The target is an HPr family phosphocarrier protein from Desulfobacterales.

Target sequence: MRSPDMYSANVVVSNKLGLHARPAAQIAKRAERARAGVWLISGNEEADAKSVISILMLACQRGTVVTIRAEHRMDIEVLNNIKALIENDSL

Starting nanobody, numbered sequentially along the chain: QVQLQESGGGLVQPGGSLTLSCAASGYTIIDAIMGWFRQAPGKENEGVAAINPSGSSTTYADSVKGRFTISRDNAKDTVYLRMNSLKPEDTAIYYCASDRFNPRTGEPDLYWGQGTQVTVSS

All structures and binding outcomes here are computed, with no measured affinities behind them.

The first variant carries Ala97Ile in the nanobody's CDR3, where alanine packs against Ile53 of the target. Predicted binding is much weaker, and the starting design remains the current lead. The variant has no reliable modelled pose, so its contacts are unknown. A branched side chain may simply not fit where a methyl group meets the target helix.

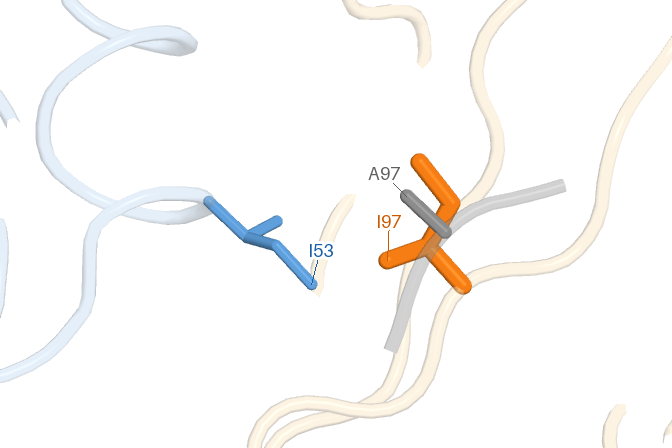
Ala97Ile beside target Ile53, with the old side chain in gray, the new one in orange and target residues in blue. These views use one predicted model apiece and draw its polar contacts as dashes; the text follows the consensus of the predictions, so the two can differ.

Leu110Ile alters a CDR3 leucine that rests on the target's Val52 and Ile53. This variant is a better predicted binder and becomes the current lead. Isoleucine touches the same two residues, while the binder's Pro108 loses contact with Val52. The contacts do not explain the gain, though branching nearer the backbone might steady the loop.

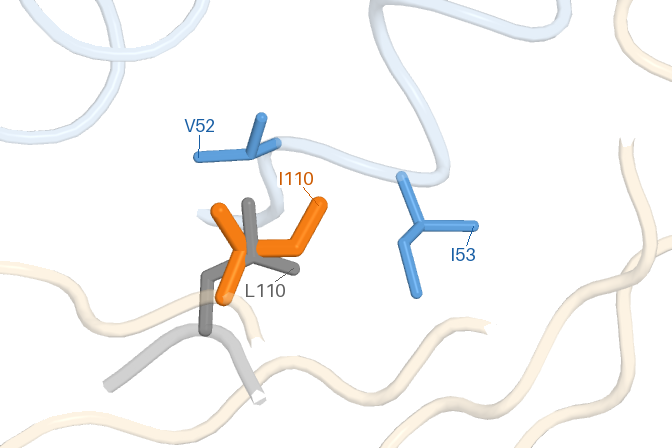
Leu110Ile with target Val52 and Ile53.

In CDR1, Ile33Arg replaces a residue that packs on target Ile53 in the current lead. The variant is superior by the score, and the mutation is kept. Arginine forms a salt bridge with target Asp48 and packs on Ser51. CDR3 contacts shift too: Pro108 trades the target's Ala28 for Ala25 and Val52, and Ile110 leaves target Ile53. The longer side chain probably helps by reaching surface that isoleucine does not cover.

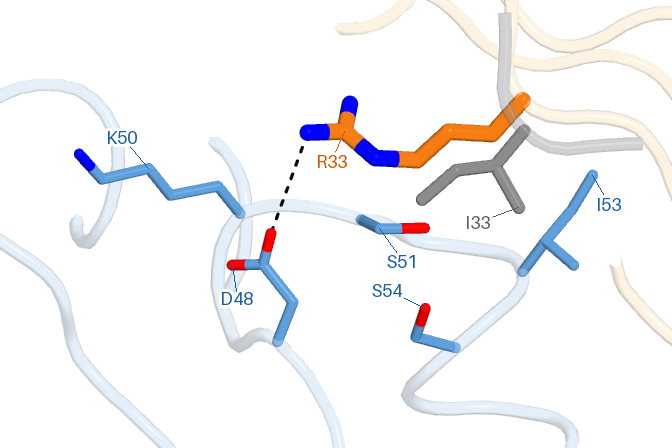
Ile33Arg with target Asp48, Lys50, Ser51, Ile53 and Ser54.

Pro108Phe changes the CDR3 proline that now lies against target Ala25 and Val52. It scores below the current lead and is dropped. Phenylalanine spreads over the target's Ala28, Lys29, Glu32, Lys50 and Val52, but binder Ala50 loses target Met57, and the salt bridge from binder Lys65 to target Glu45 breaks. Bulk here may tilt the nanobody, so broader local packing comes at a cost elsewhere.

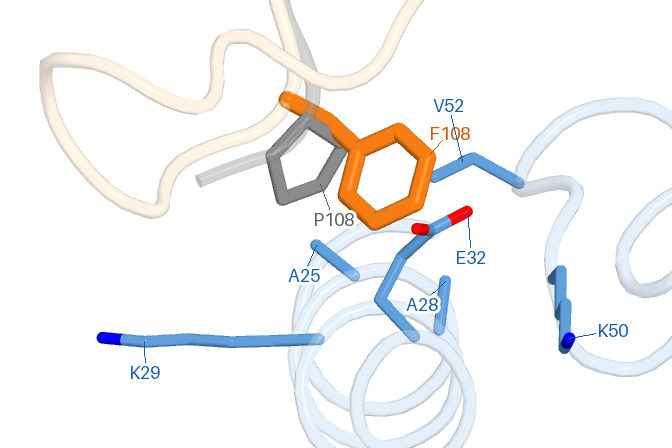
Pro108Phe with target Ala25, Ala28, Lys29, Glu32, Lys50 and Val52.

The same proline, with its contacts to target Ala25 and Val52, is mutated in Pro108Glu. The result is a far poorer predicted binder, so proline stays. The packing gives way to a backbone hydrogen bond with target Glu32, and the binder's Lys65 again loses its salt bridge. A flexible, charged residue is probably a poor substitute for a rigid ring on this nonpolar patch.

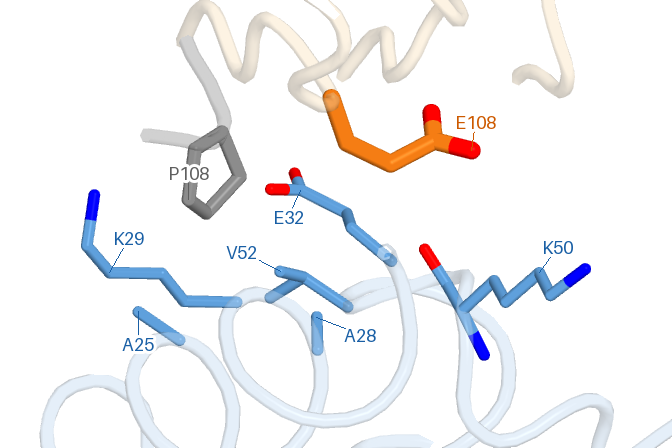
Pro108Glu among target Ala25, Ala28, Lys29, Glu32, Lys50 and Val52.

Arg33Tyr + Asp99Gly changes both CDR1 and CDR3. Arg33 pairs with target Asp48 and touches Ser51, while Asp99 hydrogen-bonds to the target's Ser51 and Ile53 backbone and packs on Val52 and Ile53. Predicted binding is much weaker, and neither mutation is kept. Tyrosine hydrogen-bonds to Asp48 and packs on Ser51 and Ile53, but glycine only grazes Ile53. Losing the aspartate's hydrogen bonds is a plausible cause, although the two mutations are not separated.

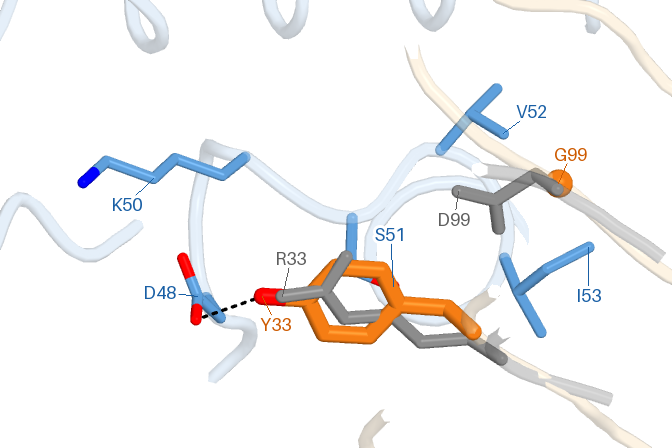
Arg33Tyr + Asp99Gly with target Asp48, Lys50, Ser51, Val52 and Ile53.

Glu107Trp replaces a CDR3 glutamate that packs against target Lys29 and forms a salt bridge with it. The variant scores level with the current lead, which is retained. Tryptophan lies across the target's Ala25, Gln26 and Lys29, and the backbone of binder Gly106 gains a hydrogen bond to Lys29. Either these contacts offset the lost salt bridge, or the bridge contributes little.

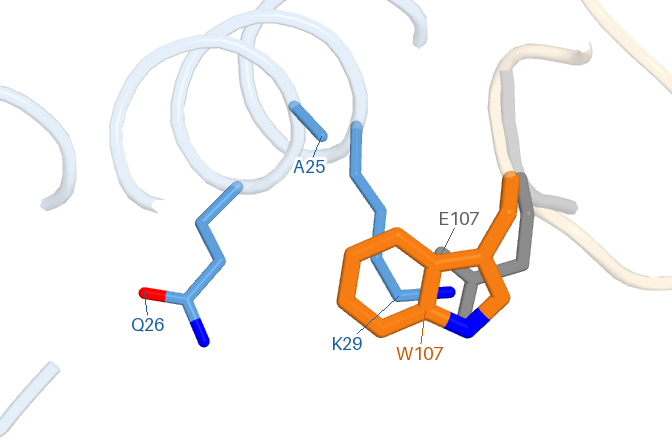
Glu107Trp with target Ala25, Gln26 and Lys29.

Gly35Leu + Ser98Asn enlarges two residues, in CDR1 and CDR3, that each only brush target Ile53. This variant is far inferior by the score and is discarded. No dependable pose emerges. Crowding around Ile53 or disturbance of the nanobody's own packing could be responsible, and neither mutation can be singled out.

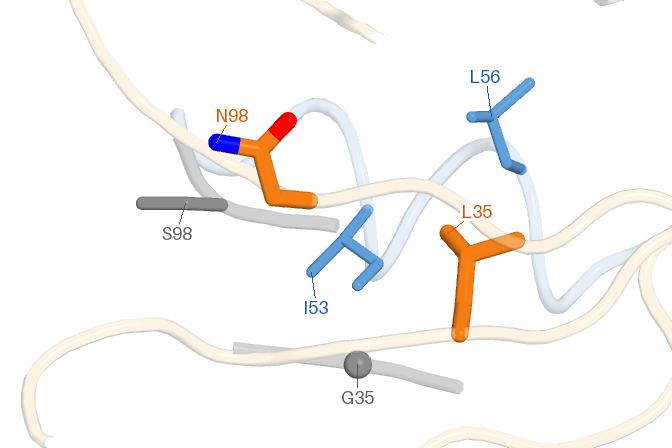
Gly35Leu + Ser98Asn near target Ile53 and Leu56.

Pro108Arg puts a positive charge in place of the proline that sits on target Ala25 and Val52. It scores far below the current lead and is set aside. Arginine makes a salt bridge with target Glu32 and a hydrogen bond to the backbone of target Lys50, but binder Asp99 loses its bonds to the target's Ser51 and Ile53. With aromatic, acidic and basic replacements all faring worse, proline's compact ring probably holds CDR3 in a shape that suits this surface.

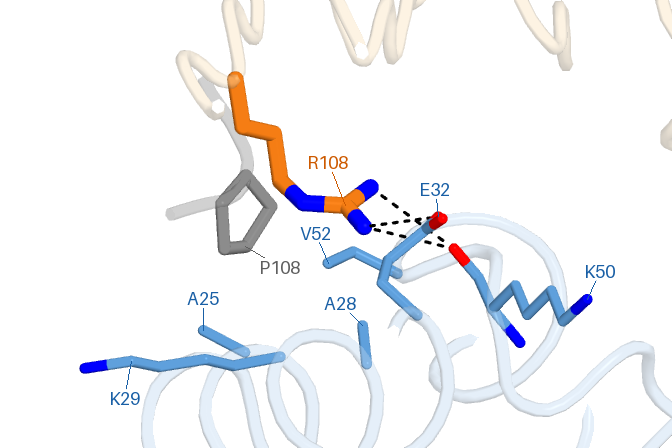
Pro108Arg with target Ala25, Ala28, Lys29, Glu32, Lys50 and Val52.

In Phe101Leu + Ile110Arg, the outgoing CDR3 residues pack on target Glu32 and Val52, respectively. The variant is a much poorer predicted binder, leaving the current lead unchanged. Its pose is too uncertain for contacts to be read. A charge beside nonpolar Val52 could be costly, as could the loss of the aromatic ring, or both.

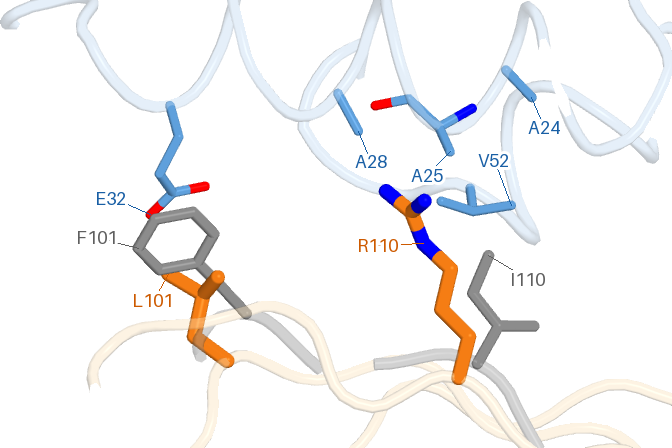
Phe101Leu + Ile110Arg laid onto the earlier design's pose, with target Ala24, Ala25, Ala28, Glu32 and Val52.

Arg33Phe exchanges the CDR1 arginine that forms a salt bridge with target Asp48 and packs on Ser51. Predicted binding is stronger, and this variant becomes the current lead. Phenylalanine packs on both residues, and binder Asp99 gains a hydrogen bond to the target's Val52 backbone, although binder Ala50 loses target Met57. The salt bridge is therefore dispensable. Covering this surface seems to matter more than matching its charge, and a rigid ring may do so with less loss of flexibility.

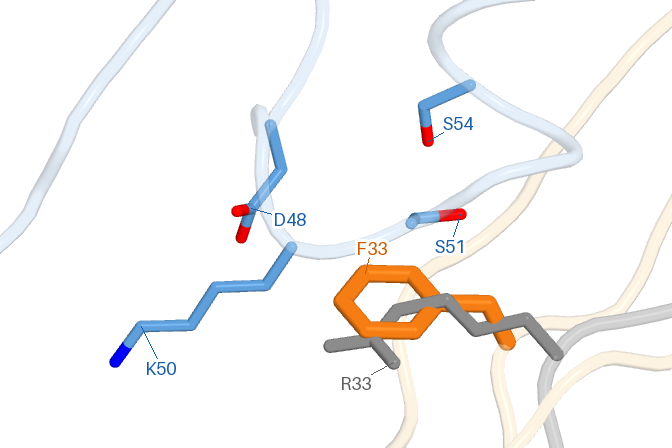
Arg33Phe with target Asp48, Lys50, Ser51 and Ser54.

Ser98Asp alters the CDR3 serine that makes only slight contact with target Ile53. The variant is far inferior by the score, so serine stays. Aspartate hardly touches Ile53 either, but binder Pro108 slides from the target's Ala25 and Val52 to Ala28 and Lys29. The effect is probably indirect, with a larger polar side chain reshaping the loop, which would also fit the earlier variant containing Ser98Asn.

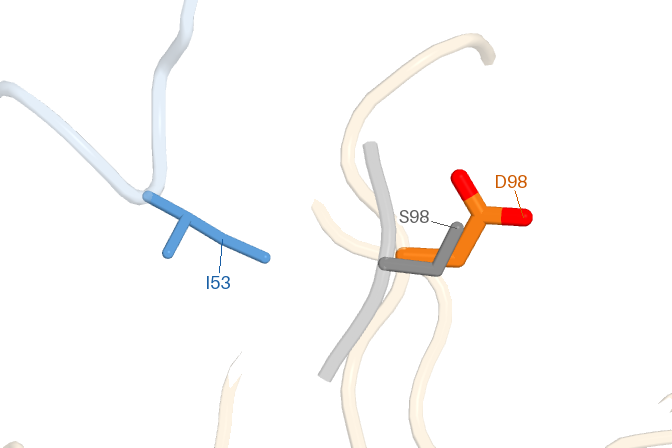
Ser98Asp near target Ile53.

Thr105Ile changes a CDR3 residue with no persistent target contact. Predicted binding is essentially unchanged, and the mutation is not adopted. Isoleucine finds no steady partner either, so its added hydrophobic surface presumably has nothing on the target to pack against.

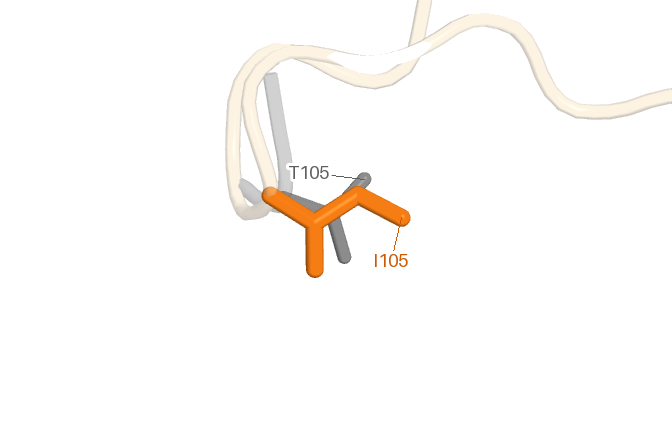
Thr105Ile, with no target residue close enough to be drawn.

Glu107Gln + Ile110Val combines two conservative CDR3 mutations, at the glutamate paired with target Lys29 and the isoleucine resting on target Val52. The variant scores about the same as the current lead, which stays in place. Glutamine still packs on Lys29 without a salt bridge, and valine still reaches Val52. Both appear tolerated, unless their effects cancel.

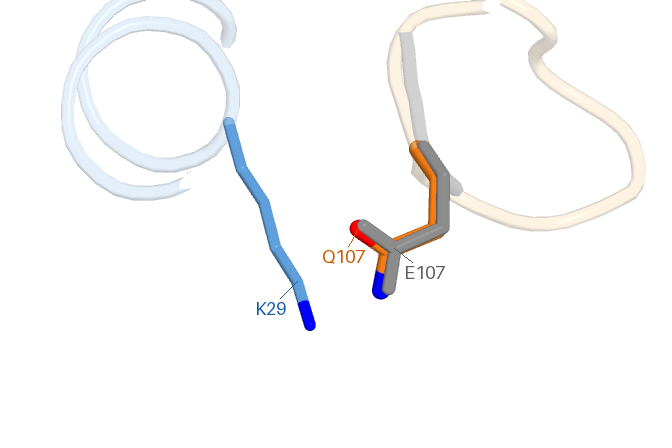
Glu107Gln beside target Lys29.

Glu107Asp shortens the acidic side chain that packs on target Lys29 and pairs with its charge. It is neither a better nor a poorer predicted binder, and glutamate is retained. Aspartate keeps the salt bridge but gives up the packing. Taken with the tryptophan and glutamine variants, this suggests that no single kind of contact with Lys29 is critical.

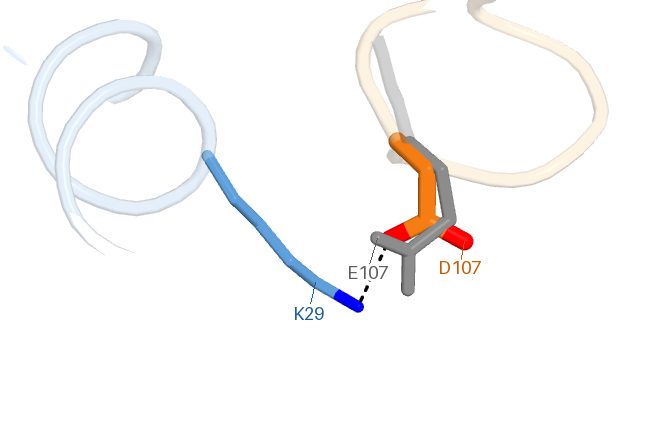
Glu107Asp beside target Lys29.

Phe33Trp + Thr59Ser changes the CDR1 ring lying on target Asp48 and Ser51, together with a CDR2 threonine that packs on target Met57. The variant scores above the current lead, and both mutations are carried forward. Tryptophan keeps the ring's contacts and extends to target Ser54. Serine scarcely reaches Met57, but binder Ala50 regains contact with it. Wider coverage by tryptophan would fit the trend at position 33, though the gain belongs to the pair.

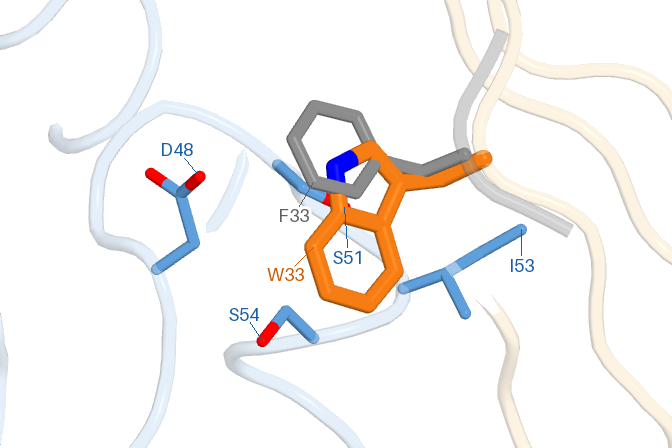
Phe33Trp with target Asp48, Ser51, Ile53 and Ser54.

Gly35Ser adds a small side chain to the CDR1 glycine that just skims target Ile53. Predicted binding is weaker, so glycine stays. Serine packs on Ile53, but the binder's Phe37 and Ala97 both lose their contacts with it. Glycine probably leaves room for Ile53 to settle against those residues, which is consistent with the variant containing Gly35Leu.

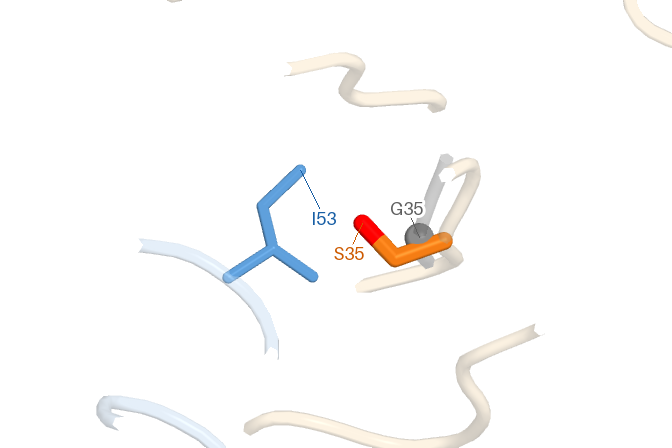
Gly35Ser beside target Ile53.

The best design overall carries Ile33Trp + Thr59Ser + Leu110Ile. It is a far better predicted binder than the starting nanobody, and its interface is modelled with confidence.

Final sequence: QVQLQESGGGLVQPGGSLTLSCAASGYTIIDAWMGWFRQAPGKENEGVAAINPSGSSTSYADSVKGRFTISRDNAKDTVYLRMNSLKPEDTAIYYCASDRFNPRTGEPDIYWGQGTQVTVSS

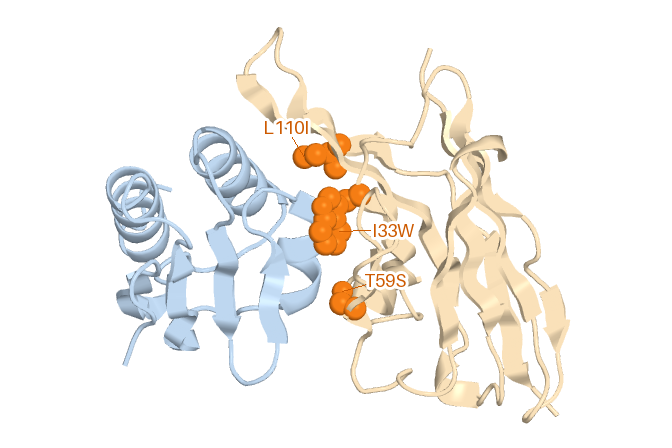
The final complex, with the target in pale blue, the binder in pale orange and side chains that differ from the start as orange spheres.

The predictions favor a binder that fits closely around the target's Ser51, Val52 and Ile53. Binder Phe37 and Ala97 pack on Ile53, with Phe37 also reaching target Leu56, and the site is best served by keeping Gly35 and Ala97 small. Binder Asp99 hydrogen-bonds to Ser51 and the backbone of Val52 and Ile53, and appears worth preserving, although it is never mutated alone. Position 33 favors a large aromatic side chain over target Asp48 and Ser51. Against target Val52, the preferred residues are proline at 108 and a branched hydrophobic residue such as isoleucine at 110.

Around this core, binder Ala50 meets target Met57, Phe101 meets target Glu32, and Lys65 pairs with target Glu45 despite the like charge of binder Asp62 nearby. Positions 105 and 107 tolerate the replacements tried but gain nothing from them. The predictions argue against adding bulk around target Ile53, replacing the binder's Pro108, putting aspartate in place of its Ser98, or accepting a new salt bridge at the expense of the central hydrogen bonds.